A minibinder against a Bacillaceae thioredoxin-like protein

The starting design is a 69-residue minibinder that lays a helix and the preceding loop against its target, a thiol-disulfide isomerase or thioredoxin from Bacillaceae. All structures and effects described here are computed, and none is measured.

Target sequence: MTTNNRIESKDSFEETIQTEAPVAVEFSAGWCPDCRRLDMFIDDVLNRFDSVPFHKIDTEQLPDITSEQEVMGIPSILVFQNGEKIGHLHSADAKTPGQVSDFFSKYY

Starting binder sequence: GEYEDEDEYHYYRIFATYEDENGIHEFEIDMYGTLYTRREVRRLLRFYRRMYRRRKGVDVEFEIIRIDQ

In silico complex, binder last:
């Protein structure tokens, strides 16, 4: 599944991360060259797995959530389960399809 | 002309400095060999400045070096 389902409020974020199935959330911004590079390959990575619920947060739209989740670089991909962060792929490690695929393999 | 086109792509090195109770800290922002425009650099630095203020309570100062080759 490759829908680009954006989270645009704190309430939506809190609801989205409550599922028992792991949920992945990308923190990014449209001006960010590294984020655009990730966007170019992320669908191919997601298609390597049976199902990855995948959402995006614009760090300028939701700066409080970005800070609370300790996102210190973009793009970052975080994985949540039952409201808890269980995975955190820092921007330094999110540069290639292989890096992101290896990260997802821990949860999917 | 003498004015830069802010939407022209260049490589940059960016050094960041802040001070806390343990002294002065310096680090380089990893640009990962990615080309940026000057406008994109300013937005990146705004992100870092916001983050350090929110997470560490410090103001970060930056030195931006454009690499012309």
């Amino acid at each position: 599944m490759t829908t680009n389902n954006r989270i645009e409020s704190k309430d939506s974020f809190e609801e989205t991360i409550q599922t028992e199935a792991p949920v992945a959330v990308e923190f990014s911004a449209g001006w960010c060259p590294d984020c655009r590079r990730l966007d170019m390959f992320i669908d191919d990575v997601l298609n390597r797995f049976d199902s990855v619920p995948f959402h995006k947060i614009d760090t300028e739209q939701l700066p409080d959530i970005t800070s609370e989740q300790e996102v210190m670089g973009i793009p970052s991909i975080l994985v949540f389960q039952n409201g808890e962060k269980i995975g955190h792929l820092h921007s330094a490690d999110a540069k290639t399809p292989g890096q992101v695929s290896d990260f997802f393999s821990k949860y999917y | 002309g003498e004015y830069e086109d802010e939407d022209e792509y260049h490589y940059y090195r960016i050094f960041a400095t802040y001070e806390d109770e343990n002294g002065i800290h310096e680090f380089e922002i990893d640009m990962y060999g990615t080309l940026y425009t000057r406008r994109e650099v300013r937005r990146l630095l705004r992100f870092y400045r916001r983050m350090y203020r929110r997470r560490k309570g410090v103001d970060v100062e930056f030195e931006i070096i454009r690499i012309d080759q």

The binder's loop places Tyr32 against target Ala92 and Lys95, and Thr34 and Tyr36 against target Pro33. Along its helix, Glu40 pairs with target Arg36, Arg43 and Leu44 rest on target Trp31, and Phe47 sits among target Thr59, Met72, Gly73 and Ile74. Further on, Met51 and Tyr52 meet target Met72, while Arg54 and Arg55 form salt bridges with target Asp64 and Glu70. Each mutant is made from, and compared with, the best binder so far, called the parent sequence.

Phe47Asn is predicted to bind far worse. The mutant cannot be placed reliably on the target, so its contacts are unknown. A small polar amide probably cannot replace the ring that covers target Met72, Gly73 and Ile74. Phe47 stays.

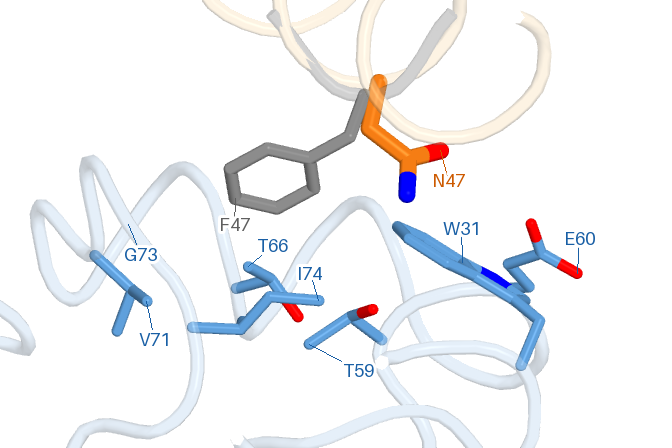
Phe47Asn laid onto the parent's pose, with the old side chain gray, the new one orange and target residues, including Thr59, Gly73 and Ile74, blue. Dashes in these pictures mark polar contacts in a single prediction; the text follows the consensus of the predictions, so the two can differ.

Glu40Thr leaves predicted affinity about the same. This helix position gives up its salt bridge to target Arg36, keeps Pro33 and gains Trp31. Either the charge pair is worth little or the new packing offsets its loss, and the mutation is not kept.

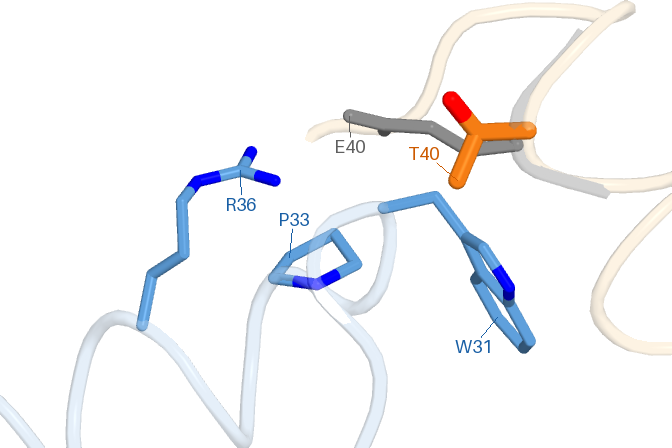
Glu40Thr beside target Trp31, Pro33 and Arg36.

With Asp30Pro, predicted affinity rises sharply. The loop aspartate has no steady partner, whereas proline packs against target Ser91 and Ala92. Elsewhere, binder Tyr36 gains contact with target Asp34 and binder Tyr48 with target Gly73, while Tyr32 leaves target Ala92 and Lys95. Proline removes a charge, offers a nonpolar ring and restricts the backbone, which may settle the loop in a better-fitting shape. This mutant becomes the parent sequence.

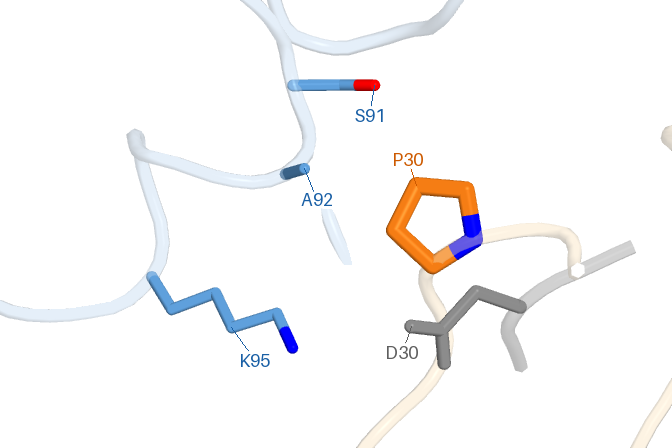
Asp30Pro with target Ser91, Ala92 and Lys95.

Glu40Met makes no appreciable difference to predicted binding. Methionine keeps the contact with target Pro33 but cannot pair with Arg36, and binder Tyr32 returns to target Lys95. As with threonine, the salt bridge appears dispensable. The parent sequence is unchanged.

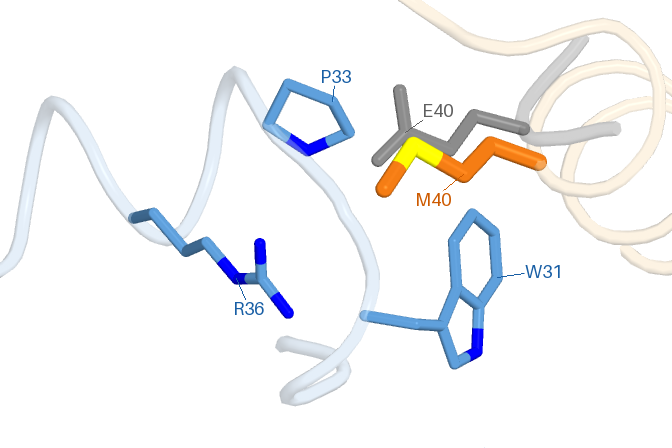
Glu40Met near target Trp31, Pro33 and Arg36.

The Arg55Lys mutant is predicted to bind about as well as its parent. At the far end of the helix, lysine still lies against target Glu70 and Met72, but loses Ser67 and the salt bridge to Glu70. Binder Tyr32 regains target Ala92 and Lys95. This charge pair, too, seems to add little, and the mutation is set aside.

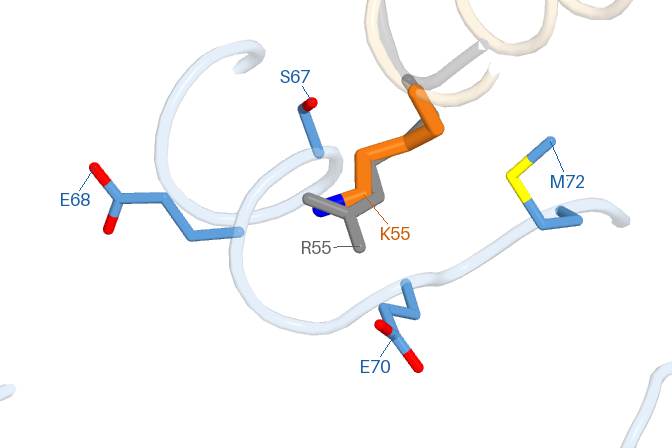
Arg55Lys with target Ser67, Glu70 and Met72.

Tyr9Trp holds predicted affinity level. The loop tyrosine only grazes target Arg36, and tryptophan finds no lasting contact, so the position is probably too peripheral for a larger ring to matter. Tyr9 remains.

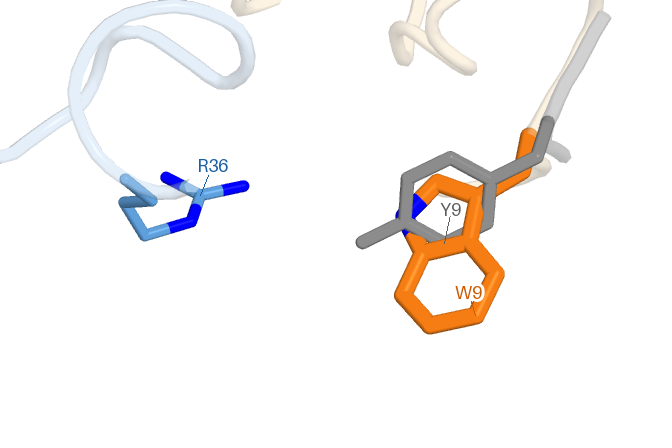
Tyr9Trp and target Arg36.

With Arg43Trp, predicted affinity falls steeply. In the parent sequence, this helix arginine lies against target Trp31 and forms a salt bridge with Glu60; the mutant has no dependable modelled arrangement. An indole lacks both the charge and the flexible chain that presumably let arginine serve the two partners at once. Arg43 is retained.

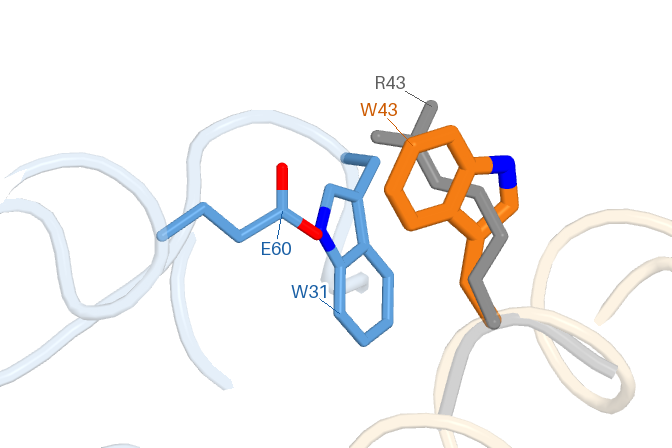
Arg43Trp laid onto the parent's pose beside target Trp31 and Glu60.

Tyr36Phe is predicted to bind much worse. Removing the hydroxyl from this loop residue removes its hydrogen bond to target Asp34, and the binder shifts, leaving the ring against target Pro33 and Arg36. Binder Tyr32 takes up a hydrogen bond to Asp34 and touches target Pro33 and Arg37, but Pro30 comes away from target Ser91 and Ala92, and Thr34 from target Pro33. The hydroxyl appears to hold the whole loop in register, and the tyrosine stays.

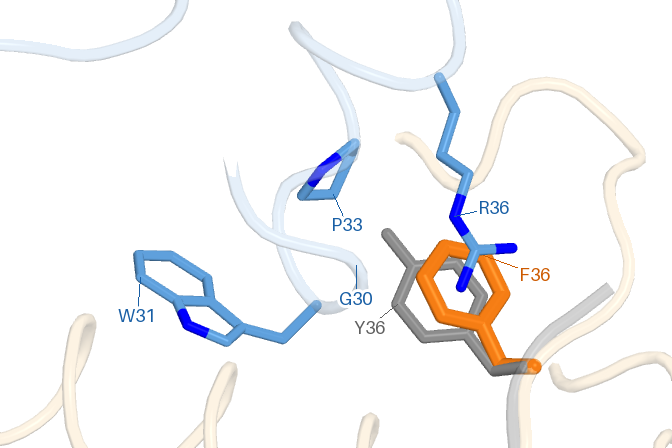
Tyr36Phe, with the parent laid onto the new pose, near target Trp31, Pro33 and Arg36.

Phe47Trp is predicted to bind better. The indole keeps the phenyl ring's contacts with target Thr59, Met72, Gly73 and Ile74, reaches Trp31 as well, and hydrogen-bonds to Thr59. The backbone of binder Pro30 also gains a hydrogen bond to target Lys95, while Arg55 loses target Ser67. A broader ring bearing a donor seems well matched to a largely nonpolar site with a polar group at hand. The parent sequence now carries Asp30Pro/Phe47Trp.

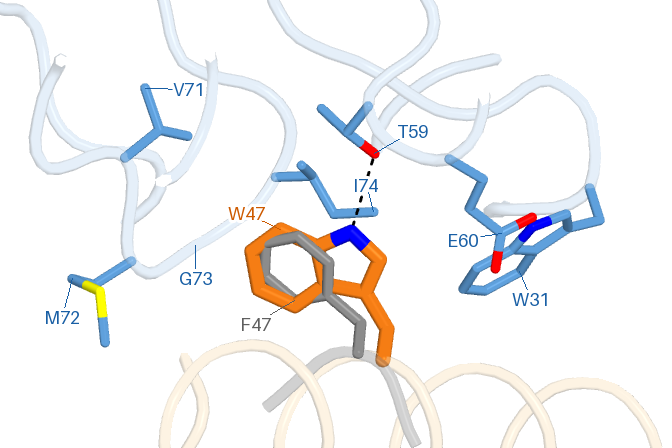
Phe47Trp among target Trp31, Thr59, Met72, Gly73 and Ile74.

Trp47Tyr lowers predicted affinity. Tyrosine still touches target Trp31, Met72 and Ile74, and hydrogen-bonds to the Met72 backbone, but it loses Thr59 and Gly73. Binder Leu44 parts from target Ile74, although Arg55 gains packing and a hydrogen bond at target Ser67. The narrower ring probably fills the site less completely, so tryptophan is kept.

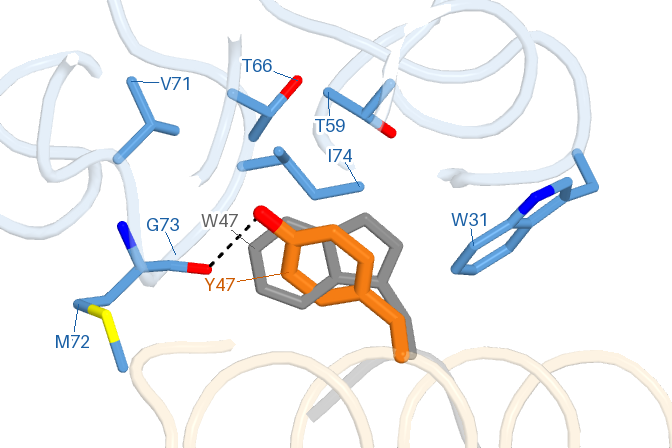
Trp47Tyr among target Trp31, Thr59, Met72 and Ile74.

For Met51His, predicted binding is essentially unchanged. Methionine reaches from the helix to target Thr66, Ser67 and Met72, whereas histidine touches only Thr66, and binder Leu44 loses target Ile74. The contacts do not explain why these losses cost so little. The mutation is not carried forward.

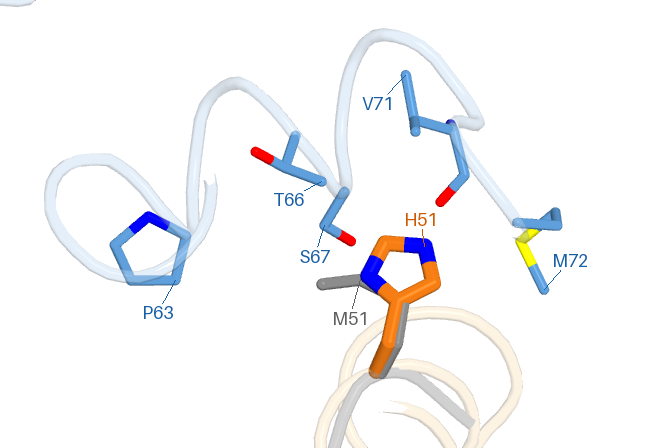
Met51His with target Thr66, Ser67 and Met72.

The Glu40Tyr mutant is predicted to bind worse. Tyrosine exchanges the salt bridge to target Arg36 for contact with Trp31, just as threonine does without penalty. Here, however, the binder's loop also rearranges: Pro30 loses target Ser91 and its hydrogen bond to Lys95, Thr34 leaves target Pro33, and Tyr32 engages target Asp34, Arg37 and Ser91. The ring's bulk is therefore a likelier cause than the missing charge. Glu40 remains.

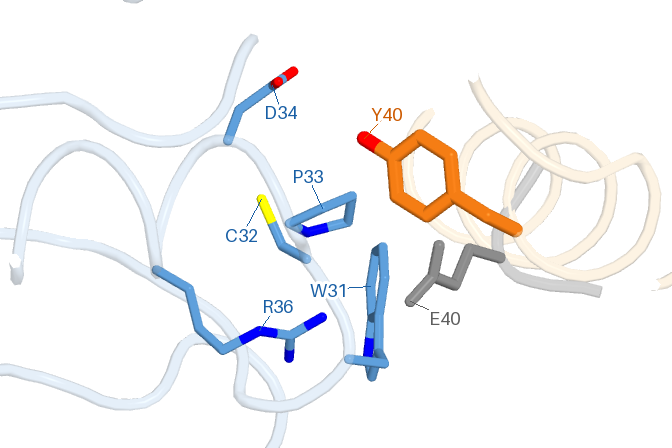
Glu40Tyr beside target Trp31, Pro33, Asp34 and Arg36.

Arg55Gln has little effect on predicted affinity. Glutamine lies against target Ser67, Glu70 and Met72, with a hydrogen bond to the Val71 backbone in place of the salt bridge. Binder Lys56 reaches target Met72, while Met51 loses its hold on target Thr66, Ser67 and Met72. The changes may cancel or may all be minor, and the parent sequence stands.

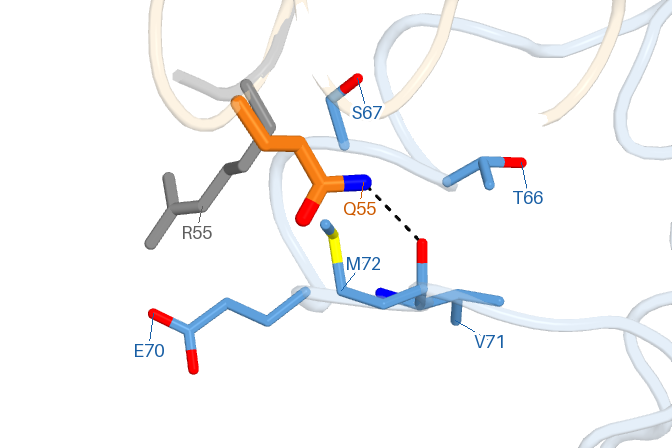
Arg55Gln with target Ser67, Glu70, Val71 and Met72.

With Leu35Tyr, predicted affinity falls. Both side chains merely brush target Pro33 from the loop, so local contacts offer no explanation. Binder Leu44 loses target Ile74, but the same loss is tolerated in Met51His. Leucine is retained.

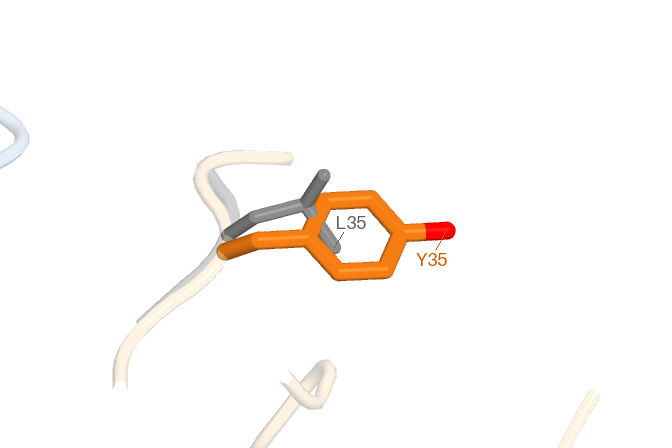
Leu35Tyr, with no target residue close enough to be drawn.

Arg43Phe brings a large fall in predicted affinity. No trustworthy arrangement of the complex emerges, and a phenyl ring cannot reproduce the salt bridge to target Glu60. Taken with Arg43Trp, this suggests that an aromatic partner for target Trp31 is not enough, although neither mutant separates lost charge from altered shape. The arginine stays.

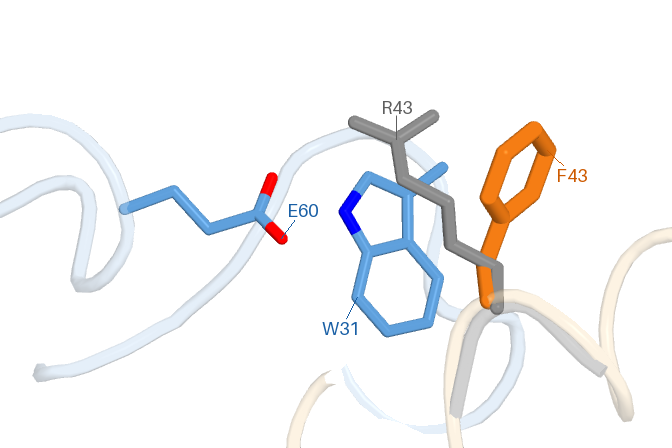
Arg43Phe laid onto the parent's pose beside target Trp31 and Glu60.

Arg55Ala is predicted to bind much like the parent sequence. Alanine keeps contact with target Met72 and loses Glu70 altogether, while binder Met51 trades target Met72 for Pro63. That a methyl group suffices implies that the long, charged side chain contributes little here. The mutation is not adopted.

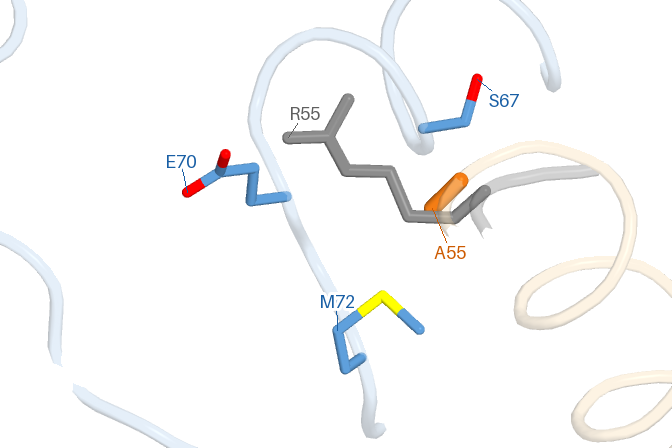
Arg55Ala near target Ser67, Glu70 and Met72.

Tyr9Met leaves predicted binding about where it was. The glancing contact with target Arg36 gives way to no steady contact, again consistent with a position outside the working interface. The parent sequence keeps its tyrosine.

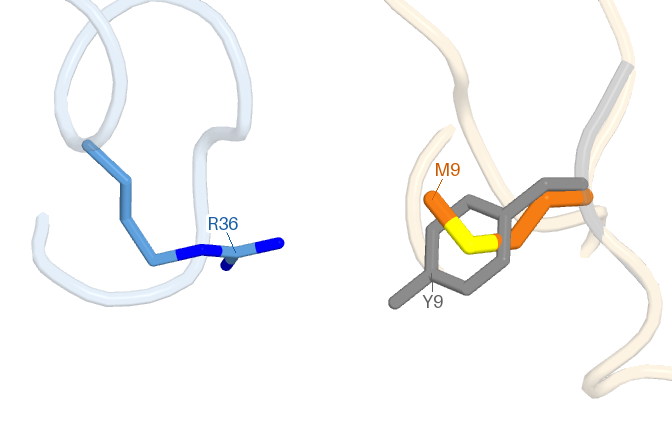
Tyr9Met and target Arg36.

The best design is Asp30Pro/Phe47Trp, which has a confidently modelled interface and is predicted to bind far better than the starting design.

Final binder sequence: GEYEDEDEYHYYRIFATYEDENGIHEFEIPMYGTLYTRREVRRLLRWYRRMYRRRKGVDVEFEIIRIDQ

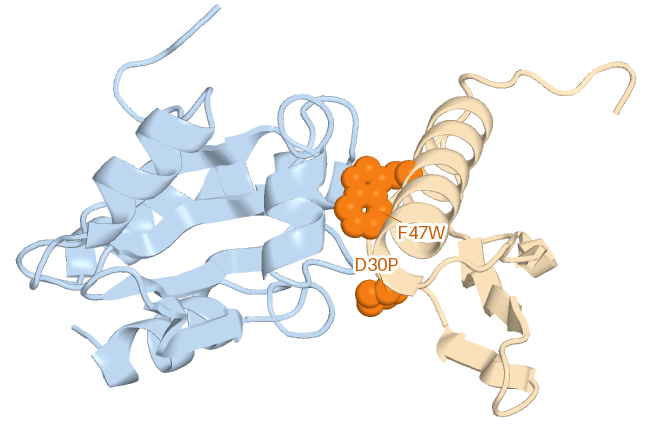
The whole final complex, with the target pale blue, the binder pale orange and the side chains introduced by Asp30Pro/Phe47Trp as orange spheres.

Against this target, the predictions favor a helix anchored at binder positions 43 and 47. Position 47 does best with tryptophan, which spans target Trp31 and Met72 to Ile74 and hydrogen-bonds to Thr59; smaller rings fare less well, and asparagine far worse. Position 43 favors arginine, lying on target Trp31 and pairing with Glu60, over either aromatic residue tried. In the binder's loop, the predictions favor proline at 30, against target Ser91 and Ala92, and tyrosine at 36, with its hydroxyl available to target Asp34.

They disfavor tyrosine at binder positions 35 and 40, and are indifferent to the substitutions tried at 9, 51 and 55. The salt bridges to target Arg36 and Glu70 can each be given up at little predicted cost, so charge pairing at those sites appears to matter less than filling the site around target Gly73 and keeping the loop seated beside target Pro33 and Asp34.